# Minibinder substitutions against a nuclear transport factor 2 family protein

The target was a nuclear transport factor 2 family protein.

Target sequence: MRLASSLMGFALATLVAFPSFAVEKAEIENELTAYNDRYNEIIRDYDLDAFVALYNDTPLWIAPDTPPVAGLDVPRGTFGFIIQNEGFLTHSFDELFVSDDGTQAVMIGRYDLDVEKAGAQAEGTYLFVLQRNGEGWDIVVDMFNQHKAE

Starting binder sequence: GFALLISNSDFRRQAREIFKADDAEKLFNLAGALPMEPTEEEKEEFLREAKRLHDEYGPEEGFERMMEYIVDLVLKHDPGVTEEDLAFLLEEDE

Co-folded model of the target and the binder:
């Protein structure tokens, strides 16, 4: 009776905690891996409307040497400049942190910018704060730190 | 905004290198990251002015004068932008 009660309680808690939690987190990590692939595809396709749609309505853009700027004007202007000058931008993420309830994530990785027509080249670290929005994800903070040129 | 995946100091440094190389078209393309929508006539004037300043004043003094020209062009196009917002274009390297 003492042993059976303990085994039943442990088995139920273990079953609920381990399988569903691990599966949900792995699924979100797969979603965000696909999100990164889609981000790079939107850039390669020069799809400005799809790029802007990656963000929520009032994202924070946090660039070196400047205070944070809210809204879509800066992301739109940034990708508009890349398109206008036939530039290249890629993201590859290294770190992914997902909240316990699966509603927020932090994606950290490297960006590589090459806009030869404008003489602009840069690489650095980007950080996205992502917020779940229905079945998808929105960028709510776009922060980057440019690495110094050698 | 002016923060296009590169820092303000790196923007000025790249603009200096492009101007010293006498590449007016590339300088115009880089300046397109600033909040302005120049007309085709303004583009032609920009290209002529960049070459004139380089030829007349040389790569160092001409660059500083070219940065003053770009500031004036941006302020003409966007009255919400101030000279302080564009001060990074006019600052001497430390």

Every binding outcome here was computed from predicted structures, and nothing was measured.

## Trial 1

Aspartate in place of Leu5, histidine in place of Gln14 and leucine in place of Lys26 were evaluated together, and predicted binding was far looser than for the parent, here the starting design. No reliable pose emerged. In the parent, Leu5 lay against target Trp61, Leu89, Tyr111, Leu113 and Phe144, Gln14 hydrogen-bonded to the target's Gln121 backbone, and Lys26 formed a salt bridge with target Glu116. A charge in that hydrophobic patch was plausibly costly, but this trial could not separate the substitutions. None was kept.

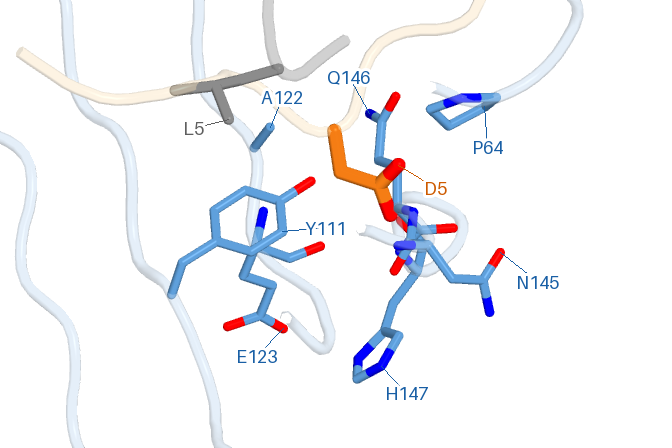
Aspartate (orange) in place of Leu5 (gray), overlaid on the parent's pose, with target residues including Pro64, Tyr111 and Gln146 in blue. Each close-up shows one of several predicted models, with close polar atoms joined by dashes; the text goes by what most predictions agree on, which may be fewer bonds.

## Trial 2

The predicted effect on affinity of serine in place of Leu5 was detrimental. Serine preserved the backbone hydrogen bond to target Tyr111 but lost leucine's hydrophobic packing, suggesting that a small polar side chain suited this aromatic and aliphatic patch poorly. The parent stayed.

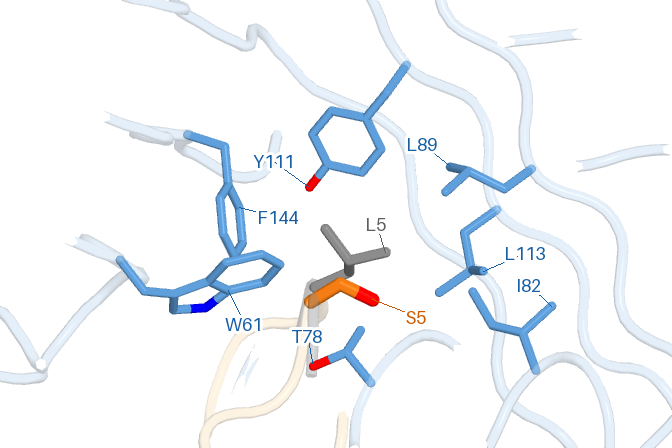
Serine in place of Leu5, with target Trp61, Tyr111, Leu113 and Phe144.

## Trial 3

As I read the prediction, asparagine in place of Ser7 made little difference to binding. The backbone hydrogen bond to target Gln146 persisted, and asparagine added packing against that residue. A bond made through the main chain can survive a change of side chain, which may explain the tolerance. Ser7 was retained.

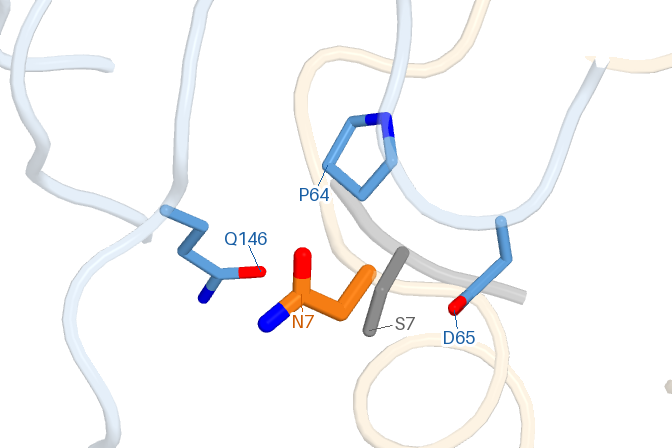
Asparagine in place of Ser7, with target Pro64, Asp65 and Gln146.

## Trial 4

Glycine in place of Lys26 yielded a binder predicted to grip the target far less firmly than the parent. It could not be placed with confidence. From the binder's second helix, lysine had paired with target Glu116 and lain along Lys117, Ala118 and Gly119. Glycine offered neither charge nor side-chain packing, and may also have destabilized the helix. It was dropped.

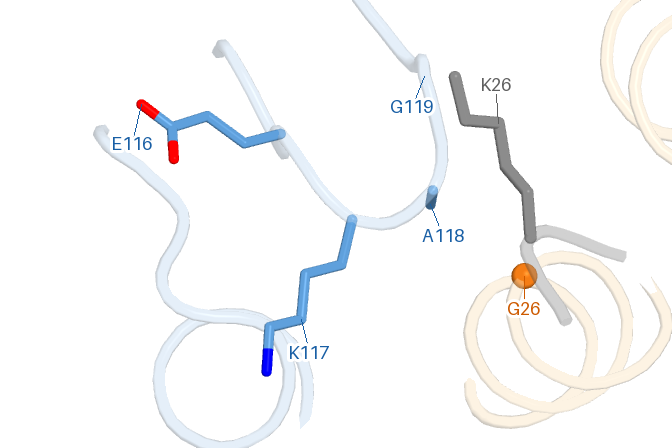
Glycine in place of Lys26, with target Glu116, Lys117, Ala118 and Gly119.

## Trial 5

With glutamate in place of Leu30, the modelled grip on the target loosened sharply. Leucine, also in the second helix, had rested against target Ala118, whereas the variant had no dependable binding mode. Alanine's methyl group offers a carboxylate nothing in return for shedding water, so this position probably needed a nonpolar side chain. Leu30 stayed.

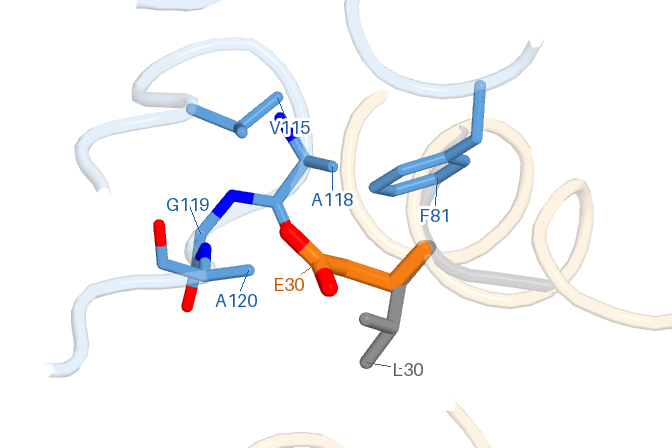
Glutamate in place of Leu30, overlaid on the parent's pose, with target Phe81, Val115 and Ala118.

## Trial 6

Histidine in place of Gln14 was evaluated alone, and the result was a much looser predicted binder than the parent. Glutamine had reached from the first helix to hydrogen-bond with the target's Gln121 backbone, and the variant found no convincing pose. A rigid ring may have fitted poorly so near the target's main chain. This substitution, enough by itself to produce a loss like that in trial 1, was discarded.

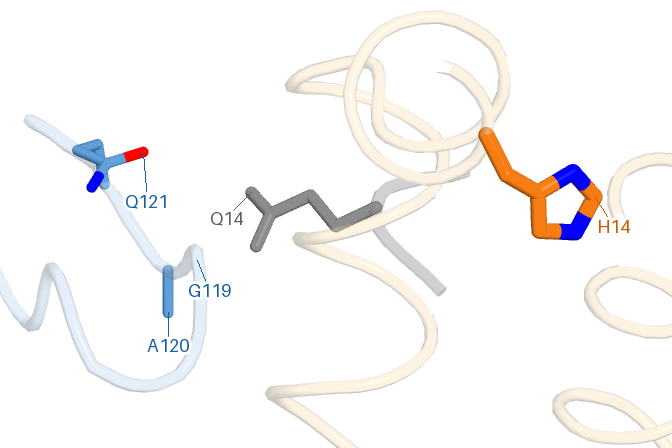
Histidine in place of Gln14, overlaid on the parent's pose, with target Gly119, Ala120 and Gln121.

## Trial 7

The computed effect on affinity of leucine in place of Asp10, valine in place of Leu30 and tryptophan in place of Gly32 was strongly detrimental. The binder's placement became uncertain. Leucine could not reproduce Asp10's hydrogen bond to target Gln146, valine might have fallen short of target Ala118, and tryptophan added bulk where glycine had only grazed target Phe81. Any of these could have contributed, and the parent was unchanged.

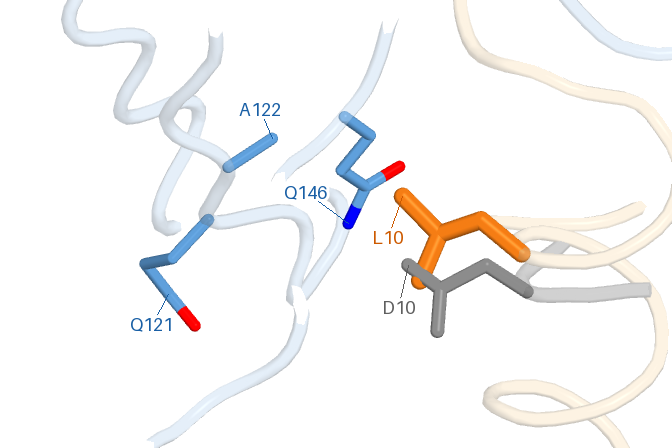
Leucine in place of Asp10, with target Gln121, Ala122 and Gln146.

## Trial 8

To my eye, leucine in place of Ile6, aspartate in place of Asn8 and asparagine in place of Asp10 were together neutral for predicted binding. Leu6 only brushed the target where isoleucine had packed against its Gln146. Asp8 kept the backbone hydrogen bond to target Asp65 but brought like charges close. Asn10 hydrogen-bonded to the target's Gln121 backbone instead of Gln146.

Nearby, binder Leu5 exchanged target Leu89 for Ile82 and lost its bond to Tyr111. Gains and losses may have cancelled, and the set was not adopted.

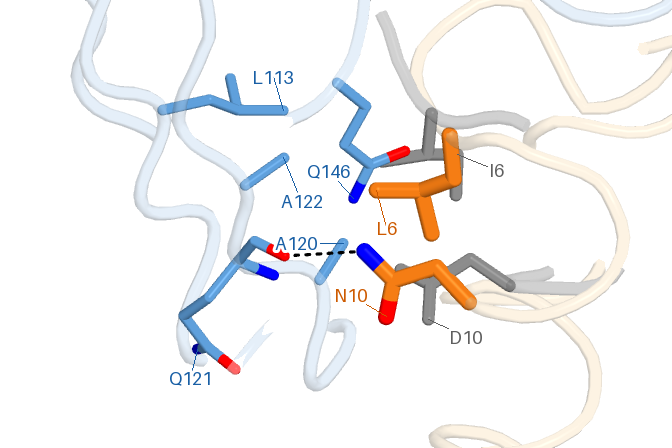
Leucine in place of Ile6 and asparagine in place of Asp10, with target Leu113, Gln121 and Gln146.

## Trial 9

Histidine in place of Leu4 yielded a binder expected to hold the target more firmly than the parent. Leucine, in the N-terminal loop, had leaned on target Thr78 and Phe81, while histidine only skimmed target Ala63, Pro64 and Phe144. Binder Leu5 gained target Ile82 and lost Trp61, Leu89 and the bond to Tyr111. The loop seemed to have resettled, but the contacts did not explain the gain. This variant became the parent.

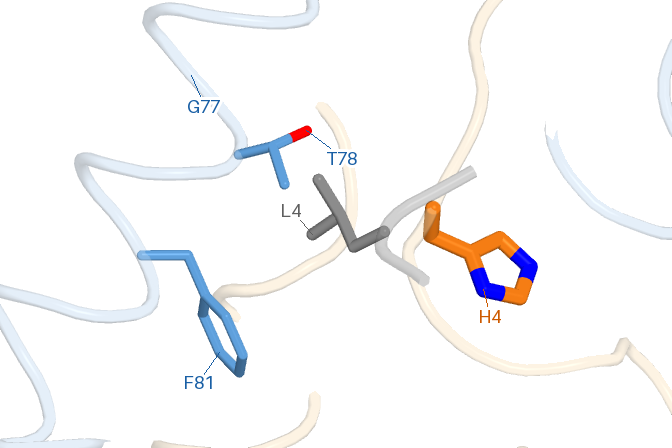
Histidine in place of Leu4, with target Gly77, Thr78 and Phe81.

## Trial 10

With asparagine in place of Ser7, now alongside His4, the predicted grip neither tightened nor loosened appreciably. Asparagine kept the backbone bond to target Gln146 and added hydrogen bonding and packing there. Meanwhile, binder Leu5 lost target Ile82, and binder Gln14 lost its bond to target Gln121, possibly offsetting the additions. Serine again stayed.

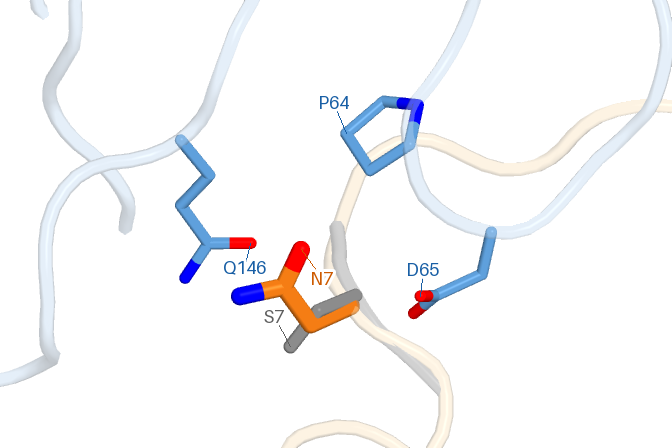
Asparagine in place of Ser7, with target Pro64, Asp65 and Gln146.

## Trial 11

Proline in place of Leu5 was evaluated, and the resulting binder was predicted to be tighter than the parent. Leucine had contacted target Thr78, Phe81, Ile82 and Leu113, of which proline kept Phe81 and Leu113. Binder Ile6 gained packing on target Ala120, and binder Gln14 traded its bond to target Gln121 for contact with Gly119.

Unlike serine, proline supplied a nonpolar surface while restricting the backbone, which may have held the loop in a useful shape. It was carried forward with His4.

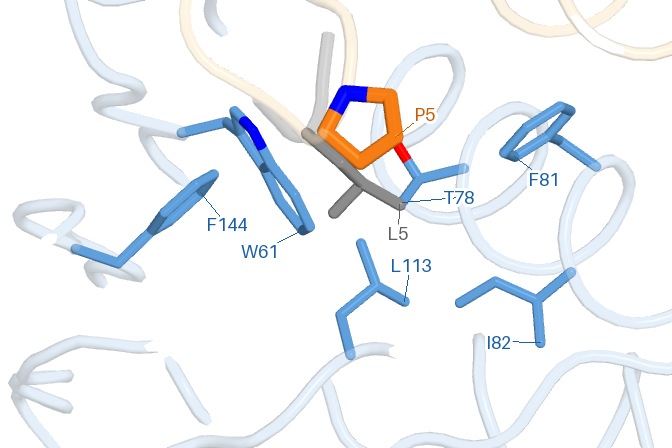
Proline in place of Leu5, with target Thr78, Phe81, Ile82 and Leu113.

## Trial 12

For predicted affinity, leucine in place of Asn8 was detrimental. At the start of the first helix, asparagine had packed against target Asp65 and made a backbone hydrogen bond to it. Leucine lay against target Thr66 instead, and binder Ala3 picked up target Thr78. The new packing apparently did not make up for the lost polar contact, so Asn8 remained.

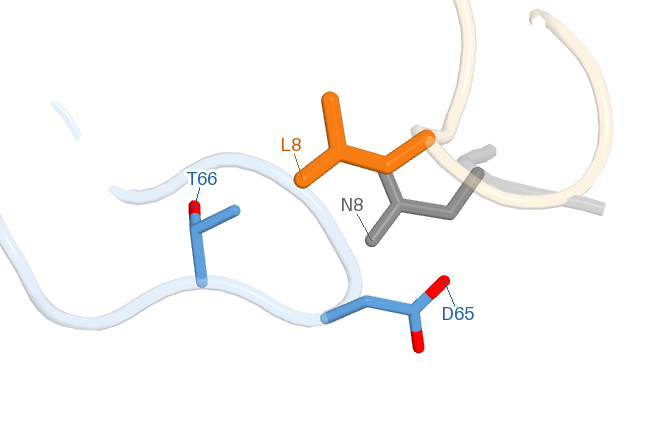
Leucine in place of Asn8, with target Asp65 and Thr66.

## Trial 13

The way I saw it, lysine in place of Arg16 was a non-event for modelled binding. Neither residue made lasting contact with the target from this first-helix position, and the positive charge was conserved, which probably explained the indifference. The parent stood.

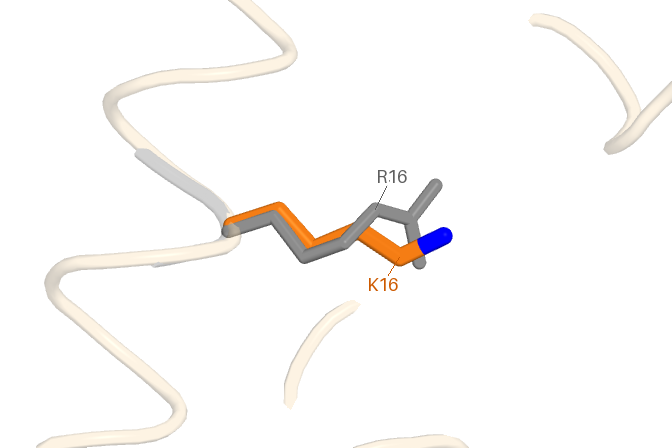
Lysine in place of Arg16, with no target residue near enough to draw.

## Trial 14

Histidine in place of Asn8 yielded a binder computed to grip less firmly than the parent. It kept both the packing and the backbone hydrogen bond with target Asp65, and binder Gln14 gained a bond to the target's Gly119 backbone. These contacts did not account for the loss, though the leucine and aspartate results also fitted a preference for a compact polar residue. Histidine was not kept.

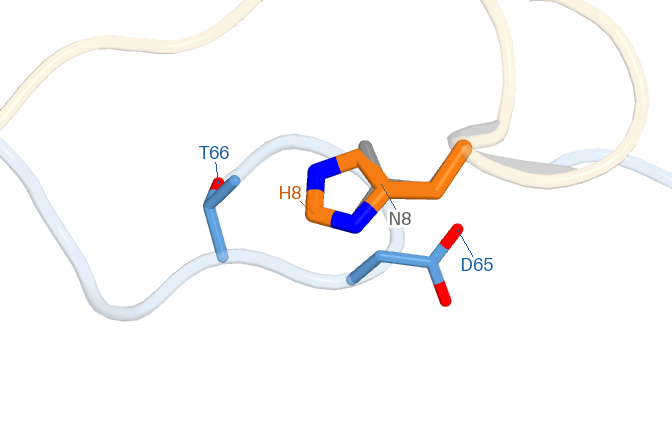
Histidine in place of Asn8, with target Asp65 and Thr66.

## Trial 15

With lysine in place of Gly1, leucine in place of His4 and serine in place of Asp78, the predicted grip tightened. Lys1 packed against target Val69, which glycine had scarcely reached. The restored Leu4 lightly touched target Ala63, Pro64 and Phe144 without regaining its original contacts. Binder position 78, in a loop, had no persistent target contact before or after, and binder Pro5 lost target Leu113.

Lysine's long aliphatic stem could have suited valine, but no substitution was isolated, so none could be credited alone. All three passed into the new parent.

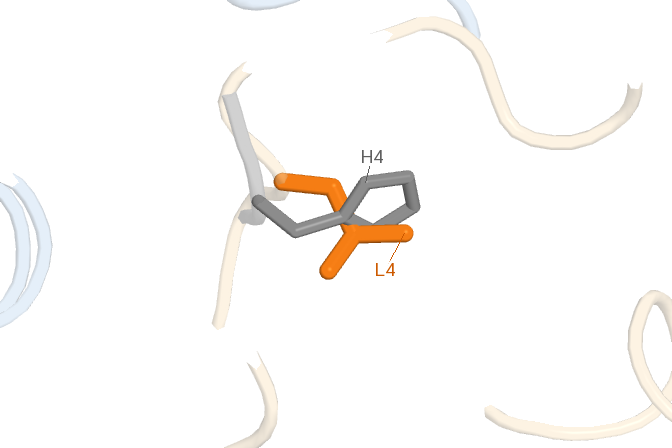
Leucine in place of His4, with no target residue near enough to draw.

## Trial 16

Threonine in place of Ile6, asparagine in place of Gln14 and alanine in place of Asn29 were evaluated together, giving a far looser predicted binder than the parent. No trustworthy pose was found. Ile6 had contacted target Ala120, and Gln14 target Gly119, while Asn29 had packed against target Asn85 and Ala118 and hydrogen-bonded to the Lys117 backbone. Each replacement was smaller and might have left a gap, although their shares of the loss were unknown. The set was discarded.

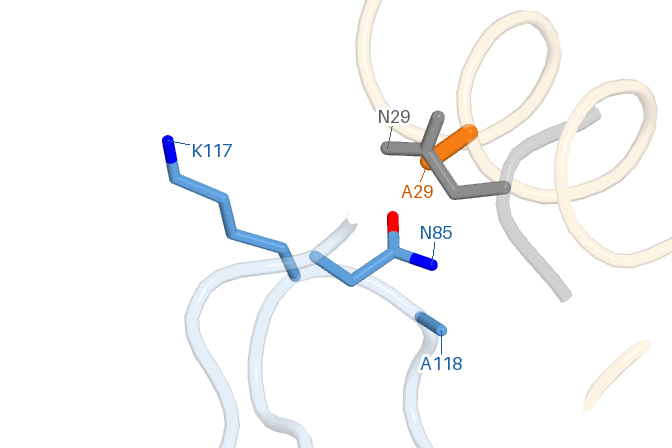
Alanine in place of Asn29, overlaid on the parent's pose, with target Asn85, Lys117 and Ala118.

## Trial 17

The expected effect on affinity of glutamate in place of Ile6 was severely detrimental. The binder shifted, and packing on target Ala120 gave way to glancing contacts with Pro64, Ala122, Phe144 and Gln146. Binder Lys1, Pro5 and Ser7 lost their respective interactions with target Val69, Phe81 and Gln146, while binder Leu4 and Lys26 gained target Phe81 and Gly119, respectively. A charge on this largely nonpolar surface probably displaced the loop. Ile6 was retained.

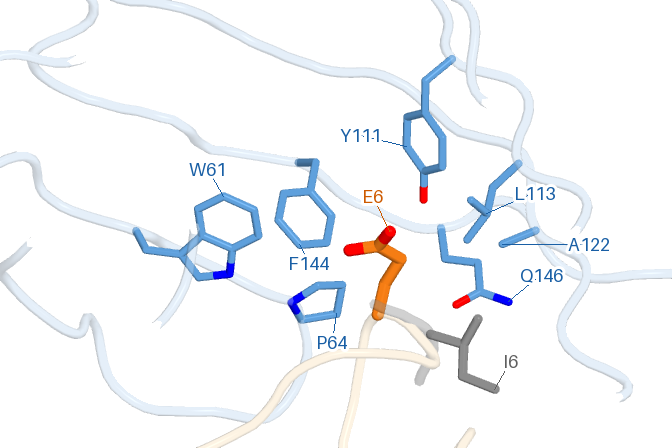
Glutamate in place of Ile6, with target Pro64, Ala122, Phe144 and Gln146.

## Trial 18

On my reading, tryptophan in place of Lys26 was a large loss for predicted binding. The variant had no well-defined position on the target. In this parent, lysine lay along target Lys117 and Ala118 without the earlier salt bridge, so charge pairing alone was an unlikely explanation. Since glycine had also fared badly, the site seemed to prefer a long, slender, flexible side chain. Lys26 stayed.

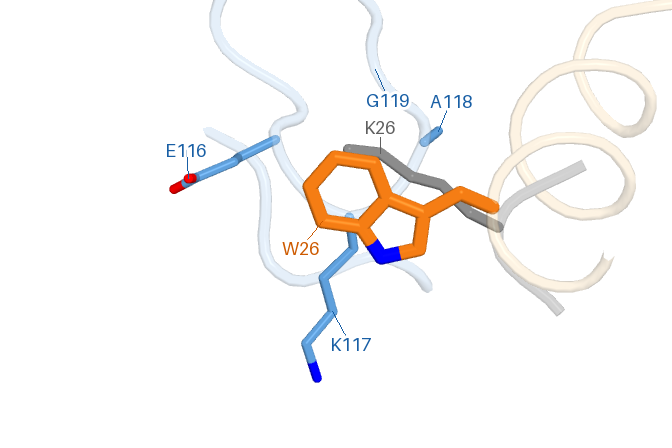
Tryptophan in place of Lys26, with target Glu116, Lys117, Ala118 and Gly119.

## The best design and what the predictions favored

The best design came from trial 15: KFALPISNSDFRRQAREIFKADDAEKLFNLAGALPMEPTEEEKEEFLREAKRLHDEYGPEEGFERMMEYIVDLVLKHSPGVTEEDLAFLLEEDE

It carried lysine in place of Gly1, proline in place of Leu5 and serine in place of Asp78, with position 4 back at leucine. Its interface was modelled with confidence, and its predicted binding was far better than that of the starting design.

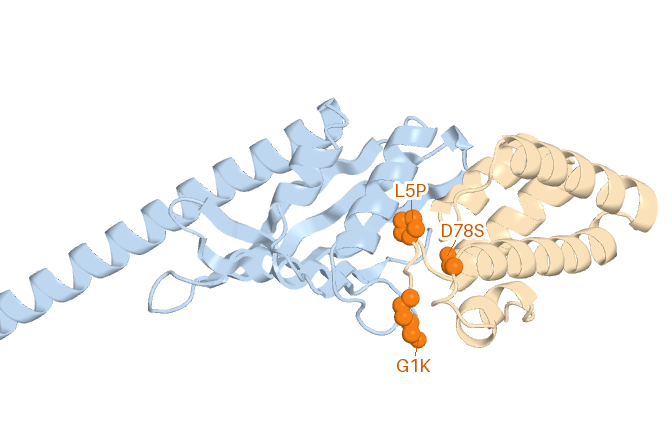
The final complex, with the target pale blue, the binder pale orange and the substituted Lys1, Pro5 and Ser78 side chains as orange spheres.

The predictions favored a binder loop with nonpolar residues at positions 5 and 6: proline against target Phe81 and an aliphatic side chain against target Ala120. Lys1 reached target Val69, though it was tested only in combination. Polar contacts followed, with serine or asparagine at position 7 making a backbone bond to target Gln146, a compact Asn8 meeting target Asp65, and Asp10 hydrogen-bonding to target Gln146.

Along target Lys117 to Gly119, the predictions favored the binder's original helical residues: flexible Gln14 and Lys26, hydrophobic Leu30 and, less certainly, hydrogen-bonding Asn29. Binder Ala33 also rested on target Phe81 but was never varied.

The substitutions most clearly disfavored were glutamate at 6 or 30, histidine at 14, and glycine or tryptophan at 26. Serine at 5 and leucine or histidine at 8 cost less. Added contacts alone were a poor guide to predicted binding, and every improvement included a change in the N-terminal loop while leaving the helical residues as they were.